Engineer: The target is a bacterial mannose-6-phosphate isomerase-like protein of the cupin superfamily: MPAWLVPGPFPAEFMTDERCSITELLNIDESPDASLALARVAPGVTTRLHAVTGTTECYVILAGHGVVEVDGTPEAVSPGDRIVIPAGVAQRITATGAAPLEFHCVCTPRFRPANYVDLGDPPPATAPARRSPR

The starting minibinder has 81 residues: PGTGKEVDSEEGINASLDALANQITRKLAKKKKGESKETVQAALDLIDRMIVKYYKRIKNSPYGTPKQMKRLLALAKRAKQ

In silico complex, binder last:
């Protein structure tokens, strides 16, 4: 097996204390500069407020609808939206439609559990802003 | 998103203090920029909860150090400026 090939299947999906499920699509020592996860949030669920130090995280919305809070500012999100969250910035996301919210999480450099910081469960920011159509 | 659970280690505690420092910096920037009193107060409320949580964590963890406690107290003072 070539060193550059990570054979399937993907690792098993697991539920987090953050209230989302995660599949670690790629997070290995051989790829220190990037990791990729698939996250799923059940309808109506808000993840815990948290920050990840030392890495930039990008959500790539694949399916469903939600509201992301970045640094306390809520914004509605839909498939195709990308959310860039700088290292150490408070974040959480809520699934708002009837279907699960599904998104990739890209971390540069790779996600490491020691960099995860739980910020608790404060009340949501004020009602989500409605974005004007573009 | 991640594991959803903080790691009880010196590294994990330092990550928490880094996050607190960042939140304080961002709150001070919001105040200087003239954001609403409600926005600045919400940022301060989060910072206050973090300070209480991290004080307990450093004090009670076998991985907590005096240097980390000194850093936390300095951050708490900075947050009130």
């Amino acid at each position: 097996m070539p060193a550059w090939l990570v054979p399937g299947p993907f690792p098993a999906e697991f539920m987090t204390d953050e209230r989302c499920s995660i599949t670690e699509l790629l997070n290995i020592d051989e790829s220190p500069d990037a990791s990729l996860a698939l996250a799923r949030v059940a309808p109506g669920v808000t993840t815990r407020l948290h920050a990840v130090t030392g890495t930039t995280e990008c959500y790539v919305i694949l399916a469903g609808h939600g509201v992301v809070e970045v640094d306390g500012t809520p914004e509605a999100v839909s498939p195709g939206d990308r959310i860039v969250i700088p290292a150490g910035v408070a974040q959480r996301i809520t699934a708002t439609g009837a279907a699960p919210l599904e998104f990739h999480c890209v971390c540069t450099p790779r996600f490491r559990p020691a960099n995860y910081v739980d910020l608790g469960d404060p009340p949501p920011a004020t009602a989500p802003a409605r974005r004007s159509p573009r | 998103p991640g594991t959803g659970k903080e790691v009880d280690s010196e590294e994990g505690i330092n990550a928490s203090l880094d996050a607190l420092a960042n939140q304080i910096t961002r709150k001070l920037a919001k105040k200087k920029k003239g954001e609403s009193k409600e926005t600045v107060q919400a940022a301060l409320d989060l910072i206050d909860r973090m300070i209480v949580k991290y004080y307990k964590r450093i004090k009670n963890s076998p991985y907590g150090t005096p240097k980390q406690m000194k850093r936390l107290l300095a951050l708490a003072k900075r947050a009130k400026q």

Where do they meet?

Analyst: The binder's opening loop lies against target strands and E18, while its first two helices cover target A114 to L119 and the loops bearing D71 and G88. Nothing here is measured; every structure and outcome is a prediction.

Engineer: How do you classify the binder mutant G4->Y + A19->H?

Analyst: Strongly affinity-reducing, by prediction. Loop residue G4 skims target T16 to E18, and A19 in helix 1 rests against target V117. Larger side chains may crowd either spot, but the mutant has no reliable placement to inspect.

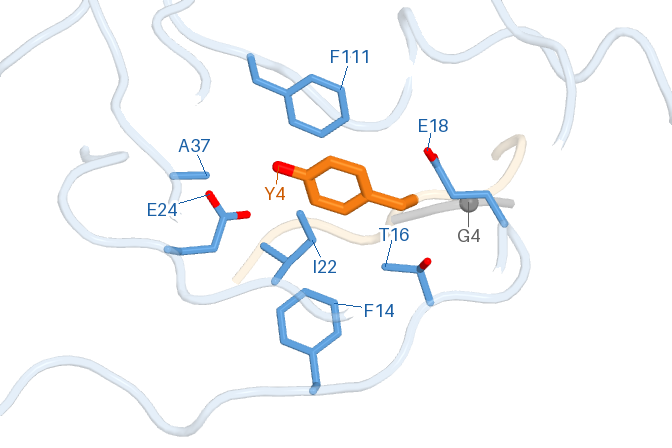
G4->Y near target F14, T16 and E18, with the old side chain gray, the new one orange and target residues blue. Dashes in these pictures mark polar contacts in a single prediction; some don't hold up in repeat predictions, and the text doesn't count them.

Engineer: Is G12->L + S16->E a poorer binder than the running best?

Analyst: Yes, it is predicted to be far poorer. In helix 1, L12 only grazes target A114 and Y116, while E16 meets target V117. Binder E6 loses V117, and binder V7 loses target P113 and A114, so the added bulk may displace the opening loop.

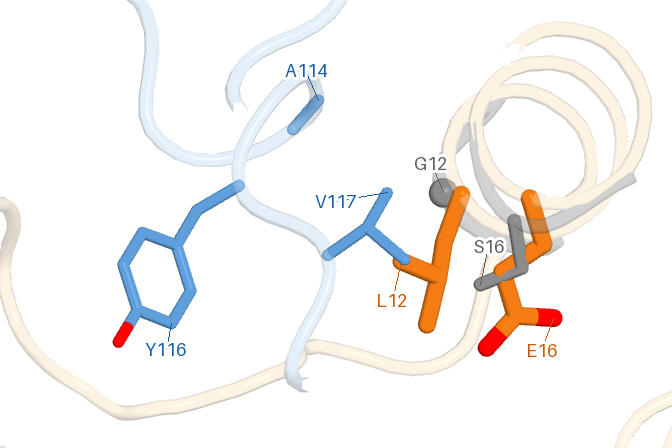
G12->L + S16->E beside target A114, Y116 and V117.

Engineer: Does T3->E + R26->K improve binding, or is it a liability?

Analyst: It's a major predicted liability, with no dependable pose. Loop residue T3 originally touches target P113, and R26 in helix 1 contacts target V89 and salt-bridges D71. Lysine keeps the charge but lacks arginine's broad hydrogen-bonding group; either substitution could be responsible.

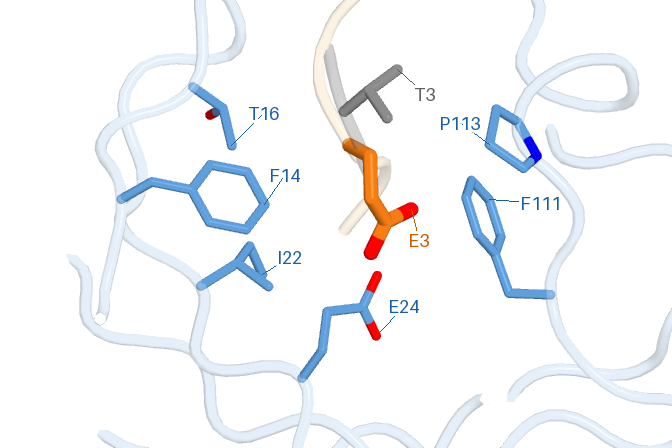
T3->E near target F14, F111 and P113.

Engineer: Rank G4->N + K30->R against the running best.

Analyst: The running best is expected to bind more strongly. N4 reaches target F14, and R30 in helix 1 keeps lysine's salt bridge and backbone hydrogen bond to target D71. The opening loop gains contacts, but binder N22 loses its hydrogen bond to target G88, which may outweigh them.

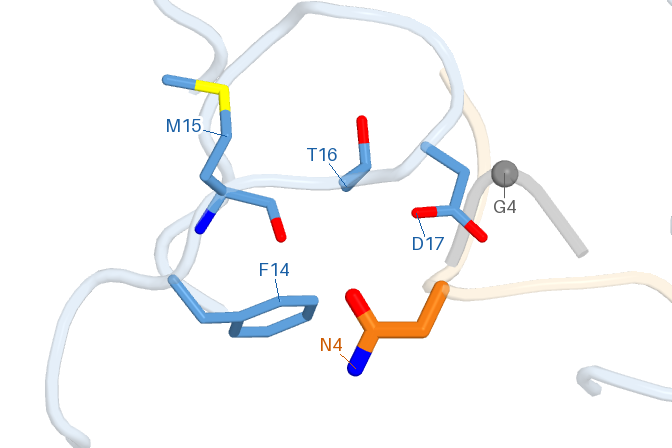
G4->N near target F14, T16 and D17, with the old binder laid onto the new pose.

Engineer: Which class does P1->R + R49->W fall into?

Analyst: Sharply affinity-reducing in the model, which cannot place it reliably. P1 normally nestles among target I22, Y59, F103 and C105, a largely nonpolar patch that may suit arginine poorly. R49 in helix 2 only brushes target P122, and tryptophan's effect there is unclear.

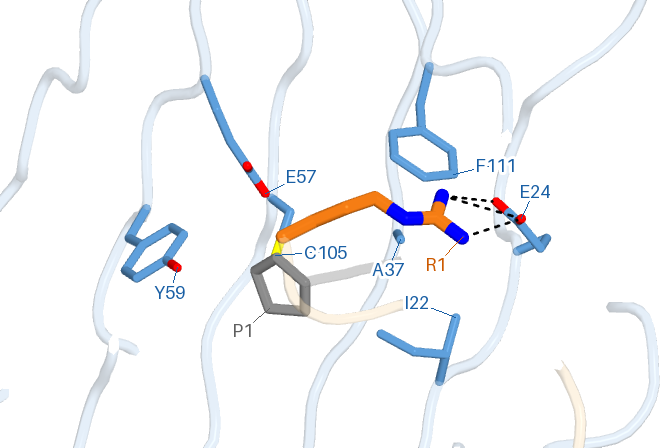
P1->R near target I22, Y59 and C105.

Engineer: Is G4->N + Q23->K a poorer binder?

Analyst: Yes, much poorer by prediction, and its pose is uncertain. Q23 in helix 1 originally hydrogen-bonds to the backbone of target G88. N4 does less harm when paired with R30, which suggests that K23 adds to the damage.

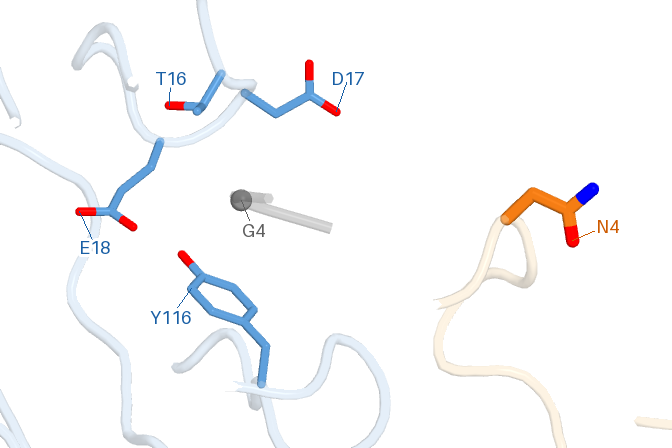
G4->N near target T16, D17 and E18, with the mutant laid onto the earlier pose.

Engineer: Does G2->A + S16->N help or hurt?

Analyst: It improves predicted binding and becomes the running best. Loop position 2 gives up its backbone hydrogen bond to target E18, N16 skims target V117 as serine does, and binder N22 trades its bond to target G88 for simple contact. These contacts don't explain the gain.

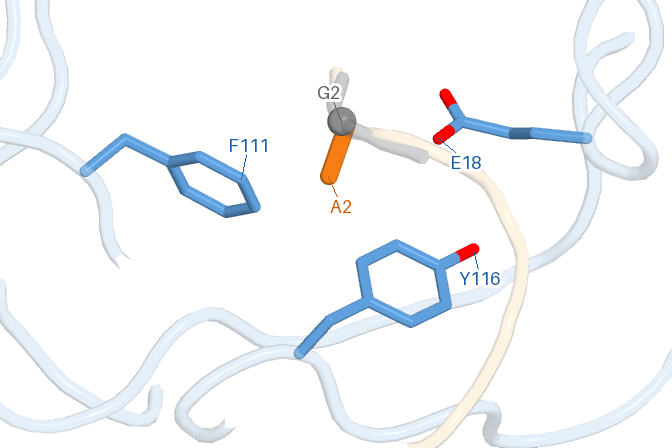
G2->A near target E18, F111 and Y116.

Engineer: Which binds more strongly, P1->I + Q23->R or the running best?

Analyst: The running best, by a wide predicted margin. In that design P1 has no lasting target contact, while Q23 still bonds to target G88. The mutant has no trustworthy pose, though, as with K23, a positive charge at 23 may be unwelcome.

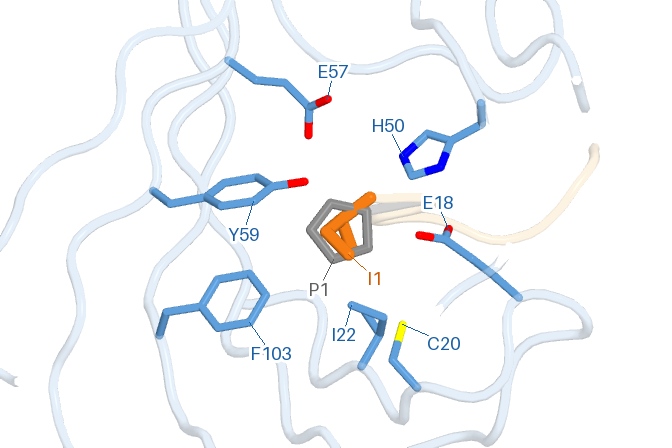
P1->I near target I22, Y59 and F103.

Engineer: How would you class A2->R + N22->D + K30->Q?

Analyst: Heavily affinity-reducing, as modelled. R2 bonds to target E18, salt-bridges E24 and touches F111 and Y116. However, D22 loses asparagine's hydrogen bond to the backbone of target A87, and neutral Q30 loses both links to target D71. The losses along helix 1 plausibly dominate.

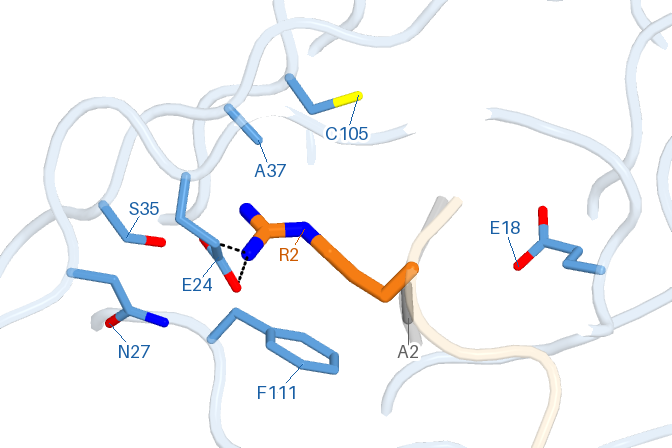
A2->R near target E18, E24 and F111.

Engineer: Is A19->M + K53->A poorer than the running best?

Analyst: Yes, it is expected to be far poorer, and no pose is convincing. Alanine cannot reproduce the salt bridge and backbone hydrogen bond that K53, in helix 2, makes with target D118. Methionine may also be too large against target V117.

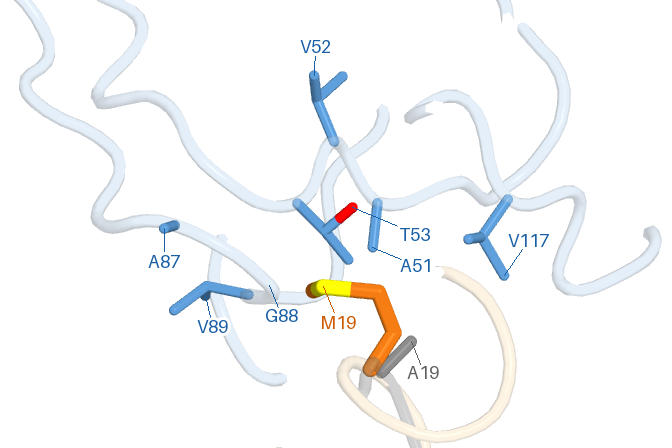
A19->M near target A51, T53 and V117, with the mutant laid onto the earlier pose.

Engineer: Is Q23->L + L46->E + M69->K an improvement or a liability?

Analyst: A severe liability, by prediction. L23 drops the bond to target G88, and position 69 in helix 3 stays off the interface. L46 in helix 2 lies against target L49 and L119, whereas E46 merely grazes L119. A carboxylate probably suits those leucines badly.

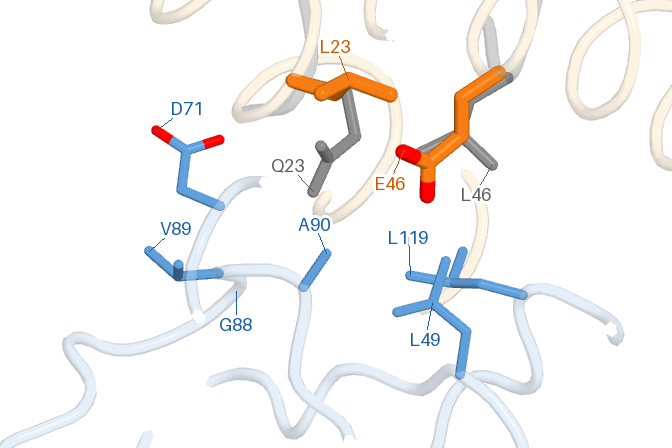
L46->E and Q23->L near target L49, G88 and L119.

Engineer: Where does L46->F + K53->V rank?

Analyst: Far below the running best in predicted strength, without a credible pose. Valine removes the charge that pairs with target D118. Phenylalanine stays nonpolar but may fit target L49 and L119 less well than leucine.

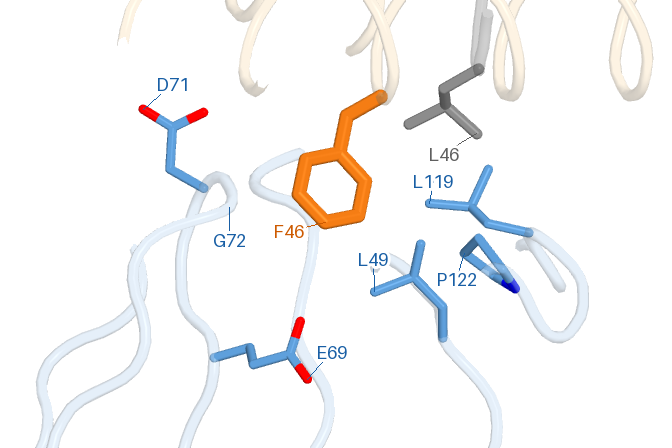
L46->F near target L49, L119 and P122.

Engineer: Can you classify E11->K + R49->L + Y54->F?

Analyst: Greatly affinity-reducing, as computed. In helix 1, K11 loses glutamate's contact with target A114. In helix 2, L49 and F54 move from the fringe of target L119 onto V117 and A114, respectively. The binder seems to shift, losing its hydrogen bonds to the backbones of target G88 and D71.

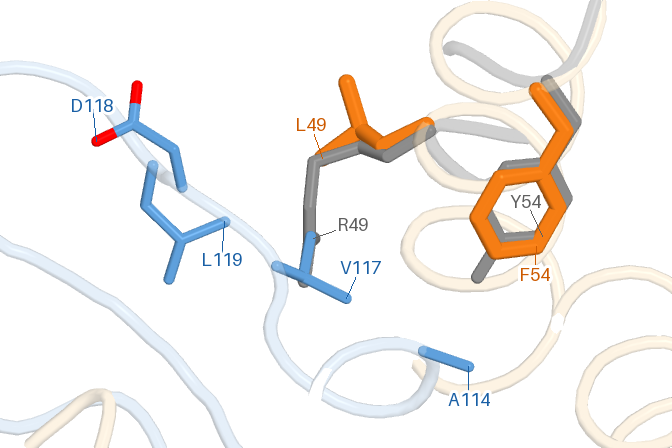
R49->L and Y54->F near target A114, V117 and L119, with the old binder laid onto the new pose.

Engineer: Is G4->L + V7->M a weaker binder?

Analyst: Yes, much weaker by prediction, with its placement unresolved. Loop residue V7 normally fits against target P113 and A114, where methionine may be too long. Every mutant replacing G4 fares worse, hinting that the loop needs glycine's flexibility or small size.

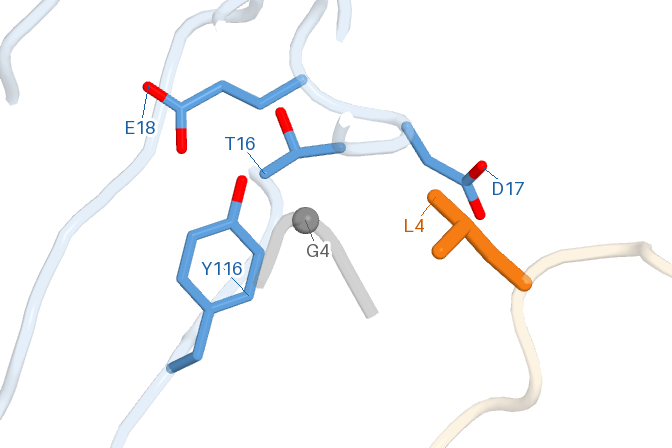
G4->L near target T16, D17 and Y116, with the mutant laid onto the earlier pose.

Engineer: Does A2->G + A29->E improve binding?

Analyst: It does in the model, and becomes the running best, keeping N16. G2 regains its backbone hydrogen bond to target E18, although binder E6 loses target Y116. E29 has no persistent target contact, but might stabilize helix 1 through nearby lysines. Neither substitution can be credited alone.

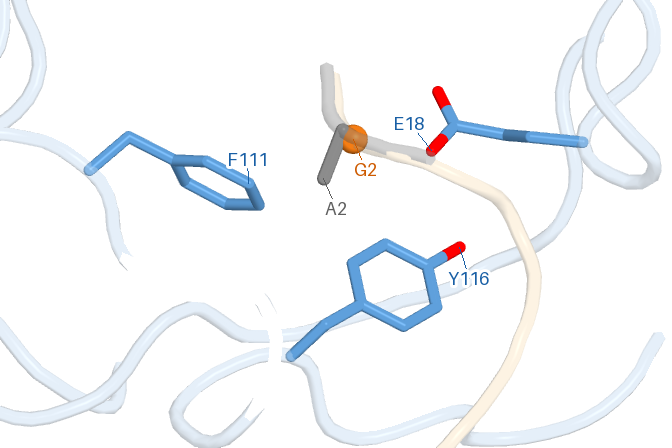
A2->G near target E18, F111 and Y116.

Engineer: How does T3->N + N22->V + Q23->L rank against the running best?

Analyst: The mutant is predicted to be stronger and is carried forward. N3 keeps threonine's backbone pairing with target D17. V22 lies against target G88 and V89, and L23 brushes target A90 and L119, so nonpolar contact may compensate for the lost hydrogen bonds to A87 and G88. Binder P1 shifts toward target F111, while binder E6 and L46 recover target Y116 and L49. L23 also appears in the much weaker mutant with E46, so its own contribution is uncertain.

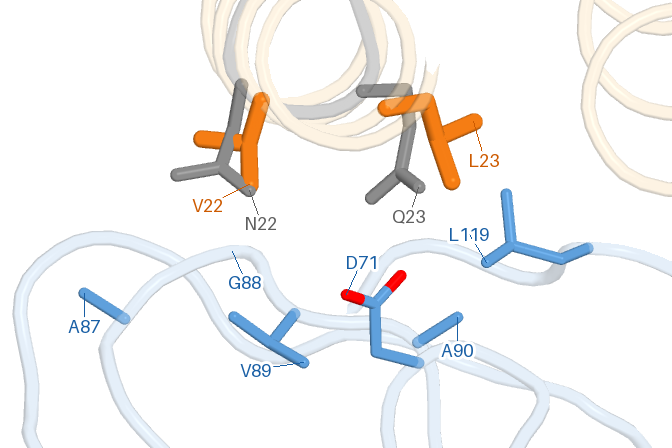
N22->V and Q23->L near target G88, V89 and A90.

Engineer: Which design is best overall?

Analyst: That last mutant, carrying T3->N + S16->N + N22->V + Q23->L + A29->E. It has a confidently modelled interface and is predicted to bind far better than the start: PGNGKEVDSEEGINANLDALAVLITRKLEKKKKGESKETVQAALDLIDRMIVKYYKRIKNSPYGTPKQMKRLLALAKRAKQ

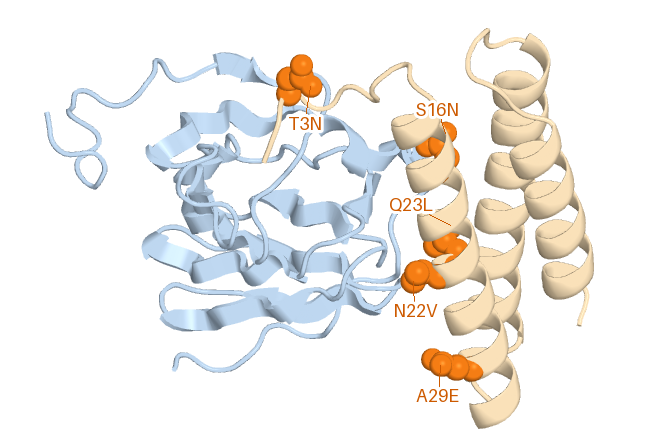
The final complex, with the target pale blue, the binder pale orange and side chains that differ from the start as orange spheres.

Engineer: What does this target want from a binder?

Analyst: The predictions favor positive side chains facing its aspartates: binder R26 and K30 at target D71, K53 at D118, and K5 at D17. They favor a compact opening loop, with P1 against target C105, C107 and F111, position 3 pairing with D17's backbone, glycine at 4, E6 along Y116 to D118, and V7 against P113 and A114.

Small binder residues A15 and A19 suit target N115 and V117. Nonpolar V22 suits target G88 and V89, as L46 and M50 suit target L49 and L119.

The predictions disfavor bulk at binder positions 4, 12 and 19, positive charge at 23, negative charge at 46, and loss of the lysines at 30 or 53. All are inferences from combined substitutions, so no single position is settled.